Mutating a minibinder against a STAS-like protein

The target is a STAS-like domain-containing protein from Rhodanobacteraceae.

Target sequence: MTSNFTINIAQDFSDVPSGRFPEDGPFNGQLFRERFLVPVLKRSEVVDVVLDNAEGYGSSFLEEAFAGLVRVNHFKKDFLKKHLHLMAKTVVARHYKSVIEGLIEKAKPDSSVTSQSRSE

Starting minibinder: GREEIAEEVIEKLREIFRERGLEDSPDFRRLEEMVREEFGAGTPPKKLSELFFEKVMELFGDDESASTIRLVTALLRAFNENVARLERQ

Co-folded model of the target and the binder:
């Protein structure tokens, strides 16, 4: 693995992602997590997520998409620090990056059986 | 000066609210008060950015509508573009 997979949220998903689940809208956090993040992370690959240029991010979107990696998919926080890279150049994007980092740090696995397997 | 930048920031924030029919909103007044208070207190630019972000998220962060998400980002962009001018003074 010498090059990172890049996801630009604004370009590849939505310039205004919002909502947690499909019933909240089409560009929701569950969809982004399960369709864009989990496949790369389960292969133990590094993903660069570009936060710049979006019109904004709903709070539920961020929690479901990123904290959900720990809460629902049971990825370990140390694994995510190594494999999930949040790219932010503007001050506004850096604020969102800080919010996401805090959400991941506070997240805890739910009570369900862990589905995460380490493959690195 | 700093007072001139504060008034310019407030006017840009007012325009953003006005474009959306919200210029009489209590939320705009709360942002205006915060800006005047922090600029008057001499708060450094980096801390201004942090406090403004916190205040905006306090007022609007639970509203998941696209229009509110766009409003939040427009406010953040306008504020930070003008705060950067303080670093050149």

Every structure and every effect on binding described here is a computer prediction, not a measurement.

The binder's N80, in its fourth helix, rests against the target's V91. Does N80K make the binder stickier than the reference, meaning the best design so far, here the starting one? No, it is predicted to be less sticky. The mutant has no reliable docking position, so its contacts cannot be read. A long, charged lysine may be a poor neighbor for a nonpolar valine.

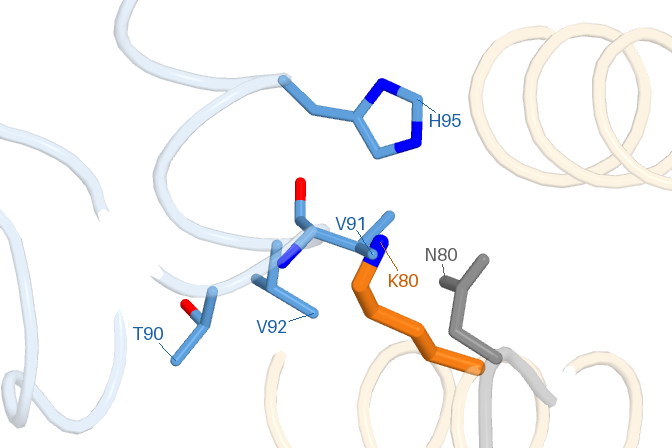
N80K laid onto the reference's pose near target V91, V92 and H95, with the old side chain gray, the new one orange and target residues blue. Each close-up shows one of several predicted models, with close polar atoms joined by dashes; the discussion ignores those that don't recur across predictions.

One turn earlier in that helix, the binder's L76 lies against the target's V92. Is binding diminished in the L76E mutant? No, predicted binding is greatly enhanced, and this mutant becomes the reference. Glutamate keeps the V92 contact and adds a hydrogen bond to the target's H95. That bond is a tempting explanation, but the gain could also come from removing a leucine that fits the site poorly.

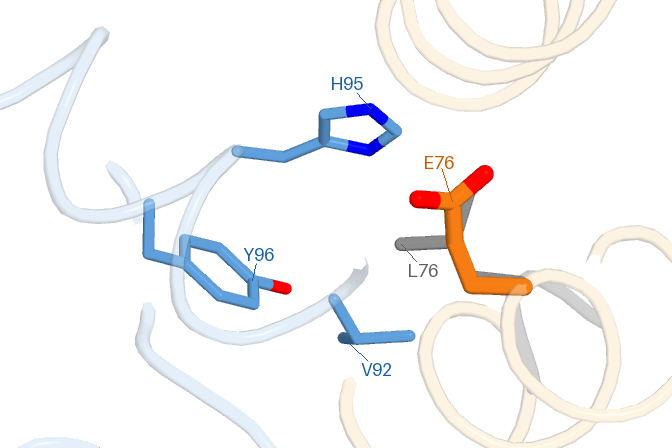
L76E with target V92, H95 and Y96.

In the binder's third helix, S49 hydrogen-bonds to the target's H95 and E50 grazes it, while A66 in the fourth helix contacts the target's V16. If we make S49T, E50K and A66L together, do we lose affinity? Yes, predicted affinity falls steeply, and no dependable complex emerges. Reversing a charge near H95 or crowding V16 with leucine could be responsible, but the three mutations cannot be judged separately.

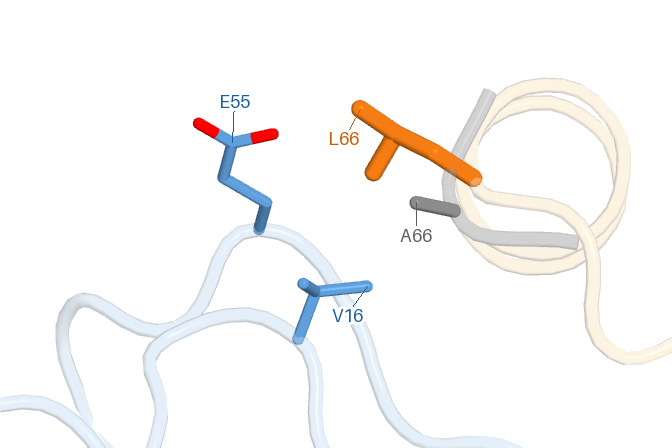
A66L with target V16 and E55.

F53, in the binder's third helix, lies across H95, Y96 and V99 of a target helix. Should F53M be considered a gain-of-binding mutant? No, it is predicted to lose a great deal of binding, and its placement becomes uncertain. Methionine is hydrophobic too, but its flexible chain probably cannot replace a flat, rigid ring against this partly aromatic patch.

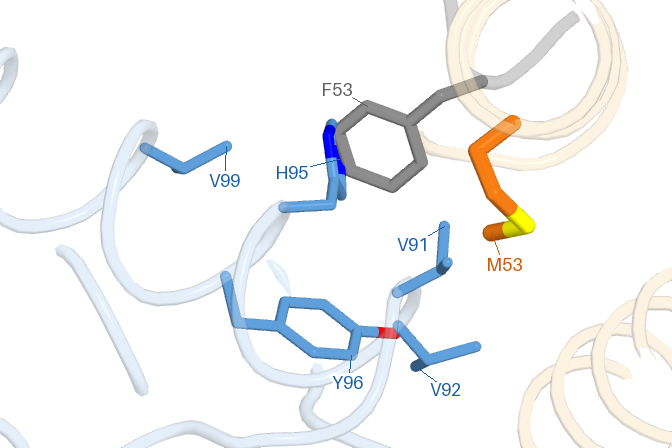
F53M with target V91, V92, H95, Y96 and V99.

The binder's loop residue E64 hydrogen-bonds to the backbone of the target's G19, S59 and S60, and nestles against G58 and S60. Is E64K better, worse or a tie? Much worse, by prediction, with no trustworthy binding arrangement. Backbone NH groups at the start of a helix, as around the target's S59 and S60, welcome a negative hydrogen-bond acceptor. Lysine is a positive donor, which likely explains the loss.

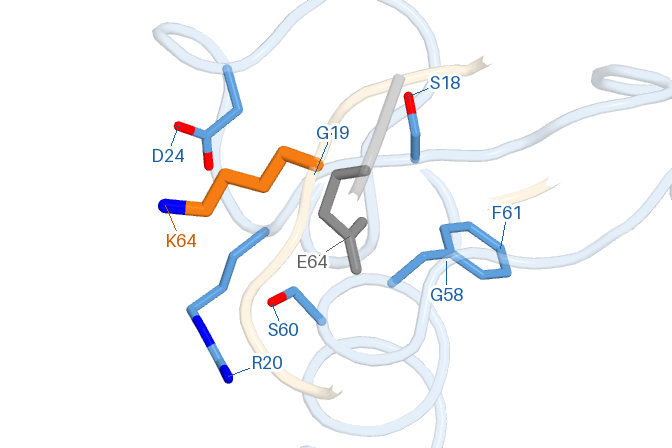
E64K with target G19, G58, S60 and F61.

The binder's E76 contacts the target's V92 and hydrogen-bonds to H95. Is E76V bad news for binding? No, the predicted news is neutral, and the reference keeps E76. Valine still meets V92, but the H95 bond is gone, as is one from the binder's R77 to the backbone of the target's A54. The H95 bond thus seems dispensable, suggesting that L76E helped mostly by removing leucine.

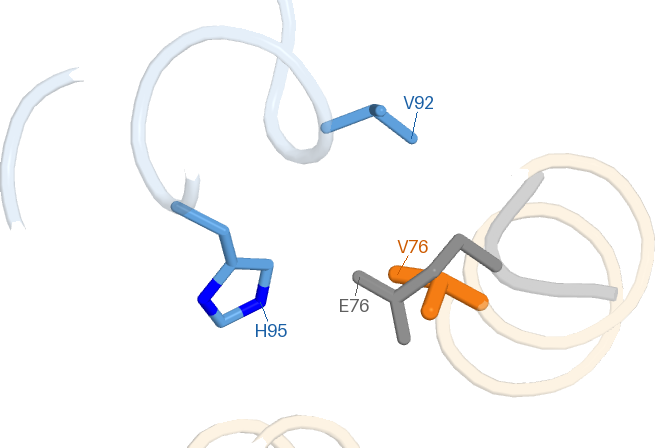
E76V with target V92 and H95.

I69, in the binder's fourth helix, sits against the target's loop residues V16, G56, Y57 and G58. Does I69Y make the binder stickier? No, it is predicted to be far less sticky, and it finds no convincing position on the target. Glycines let a side chain come right up to the backbone, so this snug site probably has no room for a tyrosine ring.

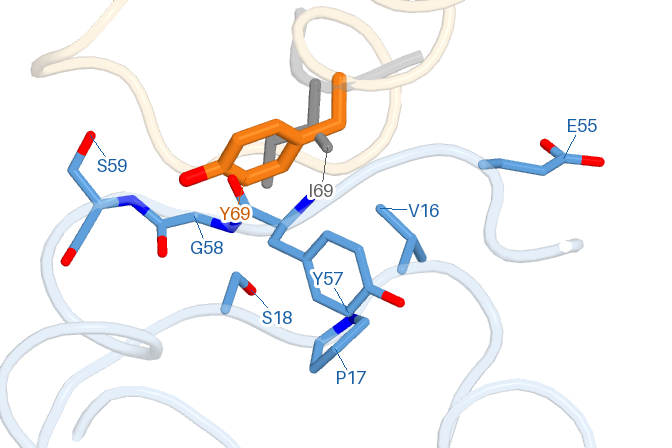
I69Y laid onto the reference's pose near target V16, S18, Y57 and G58.

Return to the binder's F53 and its contacts with the target's H95, Y96 and V99. Is binding diminished in the F53Y mutant? Yes, predicted binding is diminished. Tyrosine keeps H95 and V99 but loses Y96, and other contacts shift. The binder's E64, I69 and T73 gain interactions with the target's S59, S18 and G56, respectively. Meanwhile, the binder's S49 loses its bond to H95, R70 its salt bridge to D15, and E76 its contact with V92. Keeping a ring seems to limit the damage compared with methionine, but the added hydroxyl may unsettle the fit.

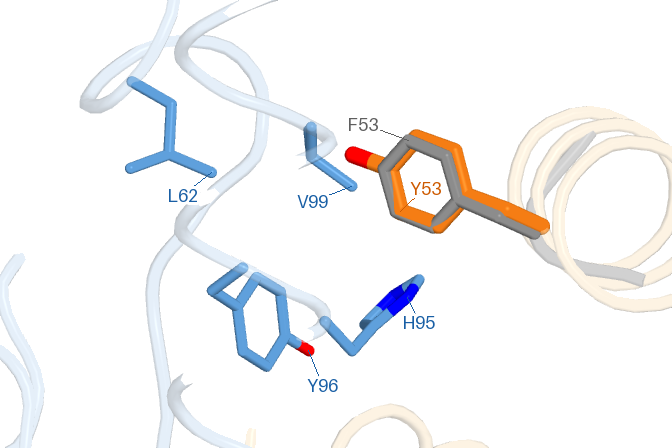
F53Y, with the old binder laid onto the new pose, near target L62, H95, Y96 and V99.

The binder's S49 bonds to the target's H95, with E50 at the edge of that contact. In the binder's fourth helix, R70 forms a salt bridge with the target's D15 and leans on V16 and E55. If we make S49R, E50K and R70F, do we lose affinity? Yes, predicted affinity drops sharply, and the complex is too uncertain to inspect. Phenylalanine cannot form the salt bridge, and two new positive charges arrive near H95. Either might hurt, but no single mutation can be blamed.

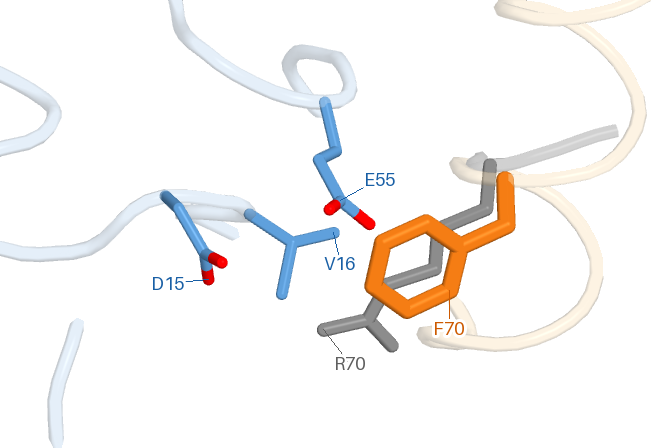
R70F laid onto the reference's pose near target D15, V16 and E55.

The binder's E50 only brushes the target's H95. Should E50Y alone be considered a gain-of-binding mutant? No, it suffers a large predicted loss and has no credible docked position. So faint a contact does not explain this. Negative charge or limited space may matter here, which would also fit both mutants carrying E50K.

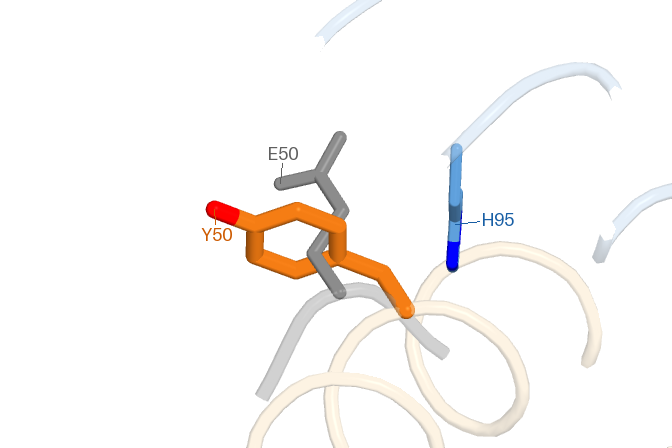
E50Y with target H95.

Consider three binder glutamates: E50 at the fringe of the target's H95, E64 bonded to the backbone of G19, S59 and S60, and E76 touching V92 and H95. Is the combination of E50D, E64D and E76S better, worse or a tie? Better, by prediction, and the reference now carries all three. D50 hydrogen-bonds to H95, D64 bonds to the S59 backbone and to S60, and S76 hardly reaches V92. The binder's I69 also picks up the target's S18. Aspartate keeps the charge on a shorter, less flexible arm, which may suit both sites, though this mutant cannot divide the credit.

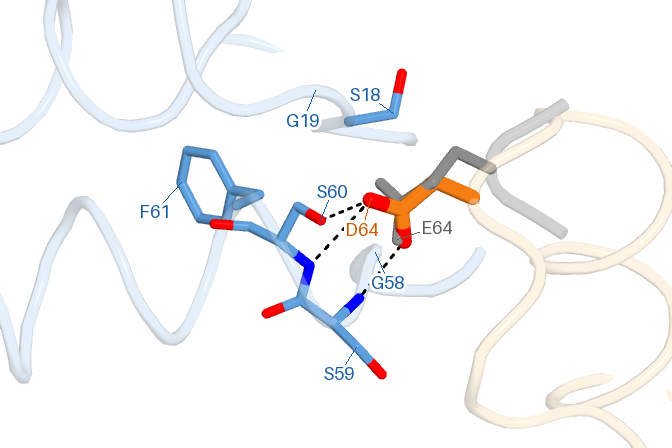
E64D with target S18, G19, G58, S59 and S60.

In this reference, the binder's S49 just skims the target's V91 and H95. Is S49G bad news for binding? Yes, predicted binding suffers. Glycine stays marginally near H95, the binder's D64 gains a bond to the target's G19 backbone, and I69 loses its contact with S18. These small shifts do not clearly account for the result. Glycine's flexibility may loosen the binder's third helix.

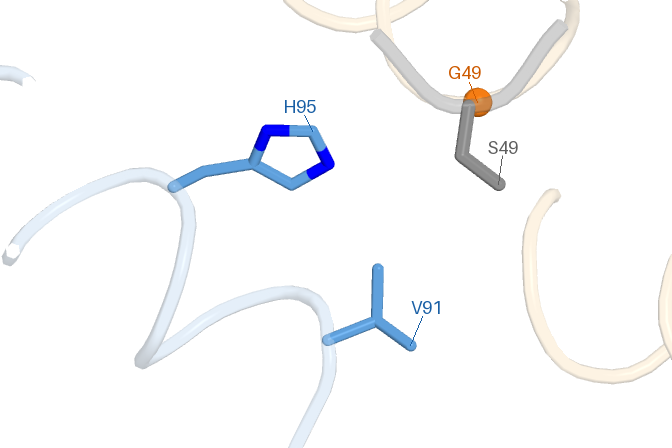
S49G with target V91 and H95.

The binder's S76 makes only glancing contact with the target's V92. Does restoring glutamate with S76E make it stickier? No, it is predicted to be about equally sticky, so S76 stays. Glutamate recovers the V92 contact and the H95 bond, while the binder's F53 and I69 lose touch with the target's Y96 and S18. Again the bond brings no net benefit, suggesting that the triple mutant's gain came from E50D, E64D or both.

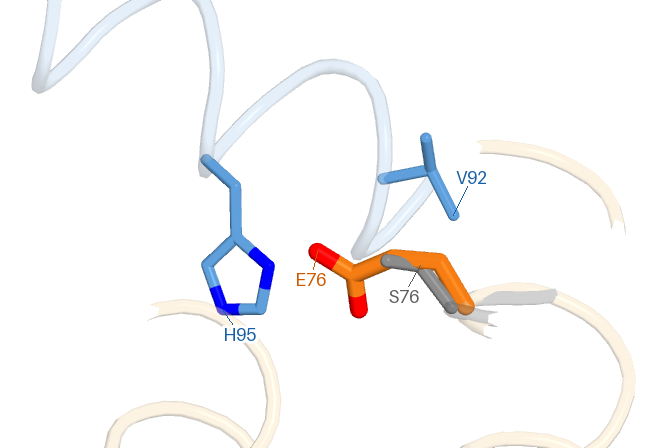
S76E with target V92 and H95.

Along the binder's fourth helix, V72 and S76 lightly touch the target's Y96 and V92, and N80 rests on V91. Is binding diminished when V72A, S76P and N80P are combined? Yes, predicted binding is severely diminished, with no well-defined complex. Proline lacks the backbone NH that a helix needs, so two of them may well distort this one, although none of the mutations is tested alone.

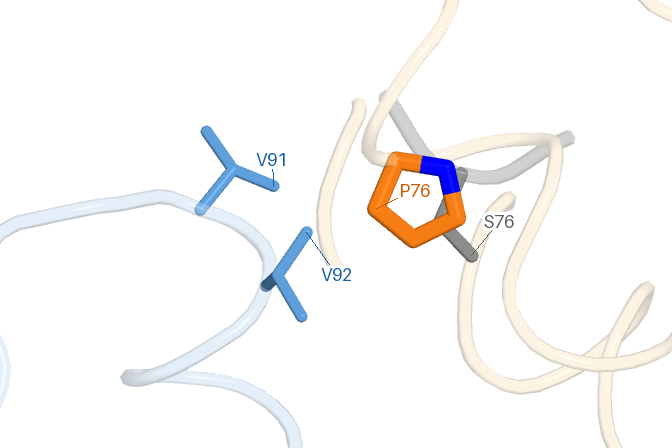
S76P with target V91 and V92.

The binder's R70 now lies against the target's V16 and E55, forming a salt bridge with E55. If we make R70Y, do we lose affinity? Yes, predicted affinity falls a long way. Tyrosine still touches E55 but loses V16 and the salt bridge. Elsewhere, the binder's D64 gains a bond to the target's G19 backbone and I69 leaves S18. A positive charge probably matters beside the target's acidic D15 and E55, consistent with the mutant containing R70F.

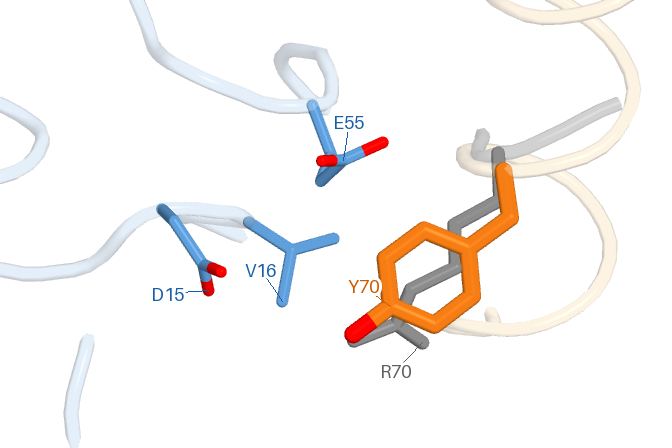
R70Y with target D15, V16 and E55.

T73, in the binder's fourth helix, presses on the target's E55 and hydrogen-bonds to its backbone and to Y96. Should T73G be considered a gain-of-binding mutant? Yes, it is predicted to gain binding and becomes the reference. Glycine gives up those bonds and scarcely touches E55, so its own contacts do not explain the gain. Removing the side chain may let the helix settle more comfortably against the target's loop.

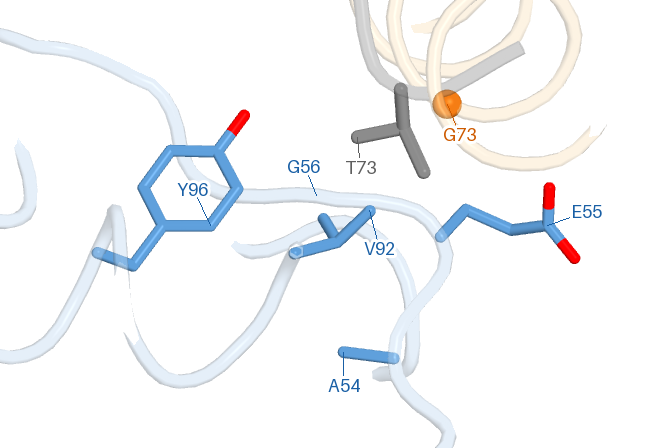
T73G with target A54, E55, G56, V92 and Y96.

This last reference is the best design overall, with a confidently modelled interface and much better predicted binding than the start. It differs from the start by E50D, E64D, T73G and L76S.

Final minibinder: GREEIAEEVIEKLREIFRERGLEDSPDFRRLEEMVREEFGAGTPPKKLSDLFFEKVMELFGDDDSASTIRLVGALSRAFNENVARLERQ

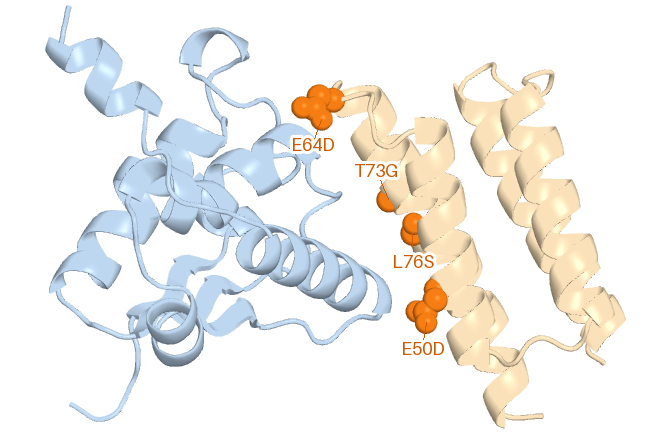
The final complex, with the target pale blue, the binder pale orange and the positions changed from the start as orange spheres.

The predictions favor a binder that covers both the target's helix from V91 to V99 and the neighboring loops. Against the helix, they favor phenylalanine at binder position 53 for H95, Y96 and V99, a short acid at 50 for H95, serine over glycine at 49, and asparagine over lysine at 80 for V91. Position 76 accepts serine, valine or glutamate, all preferable to leucine.

On the loop side, they favor an acid at binder position 64 for the target's S59 and S60, a compact hydrophobe such as isoleucine at 69 against V16 and G56 to G58, arginine at 70 near D15 and E55, and glycine at 73. The binder's G61 backbone also bonds to S59, and its R77 pairs with E55, though neither position is tested.

The predictions argue against tyrosine at binder positions 50, 53, 69 and 70, methionine at 53 and lysine at 64. With less certainty, since they appear only in combinations, they also disfavor positive charges at 49 and 50 and prolines in the fourth helix.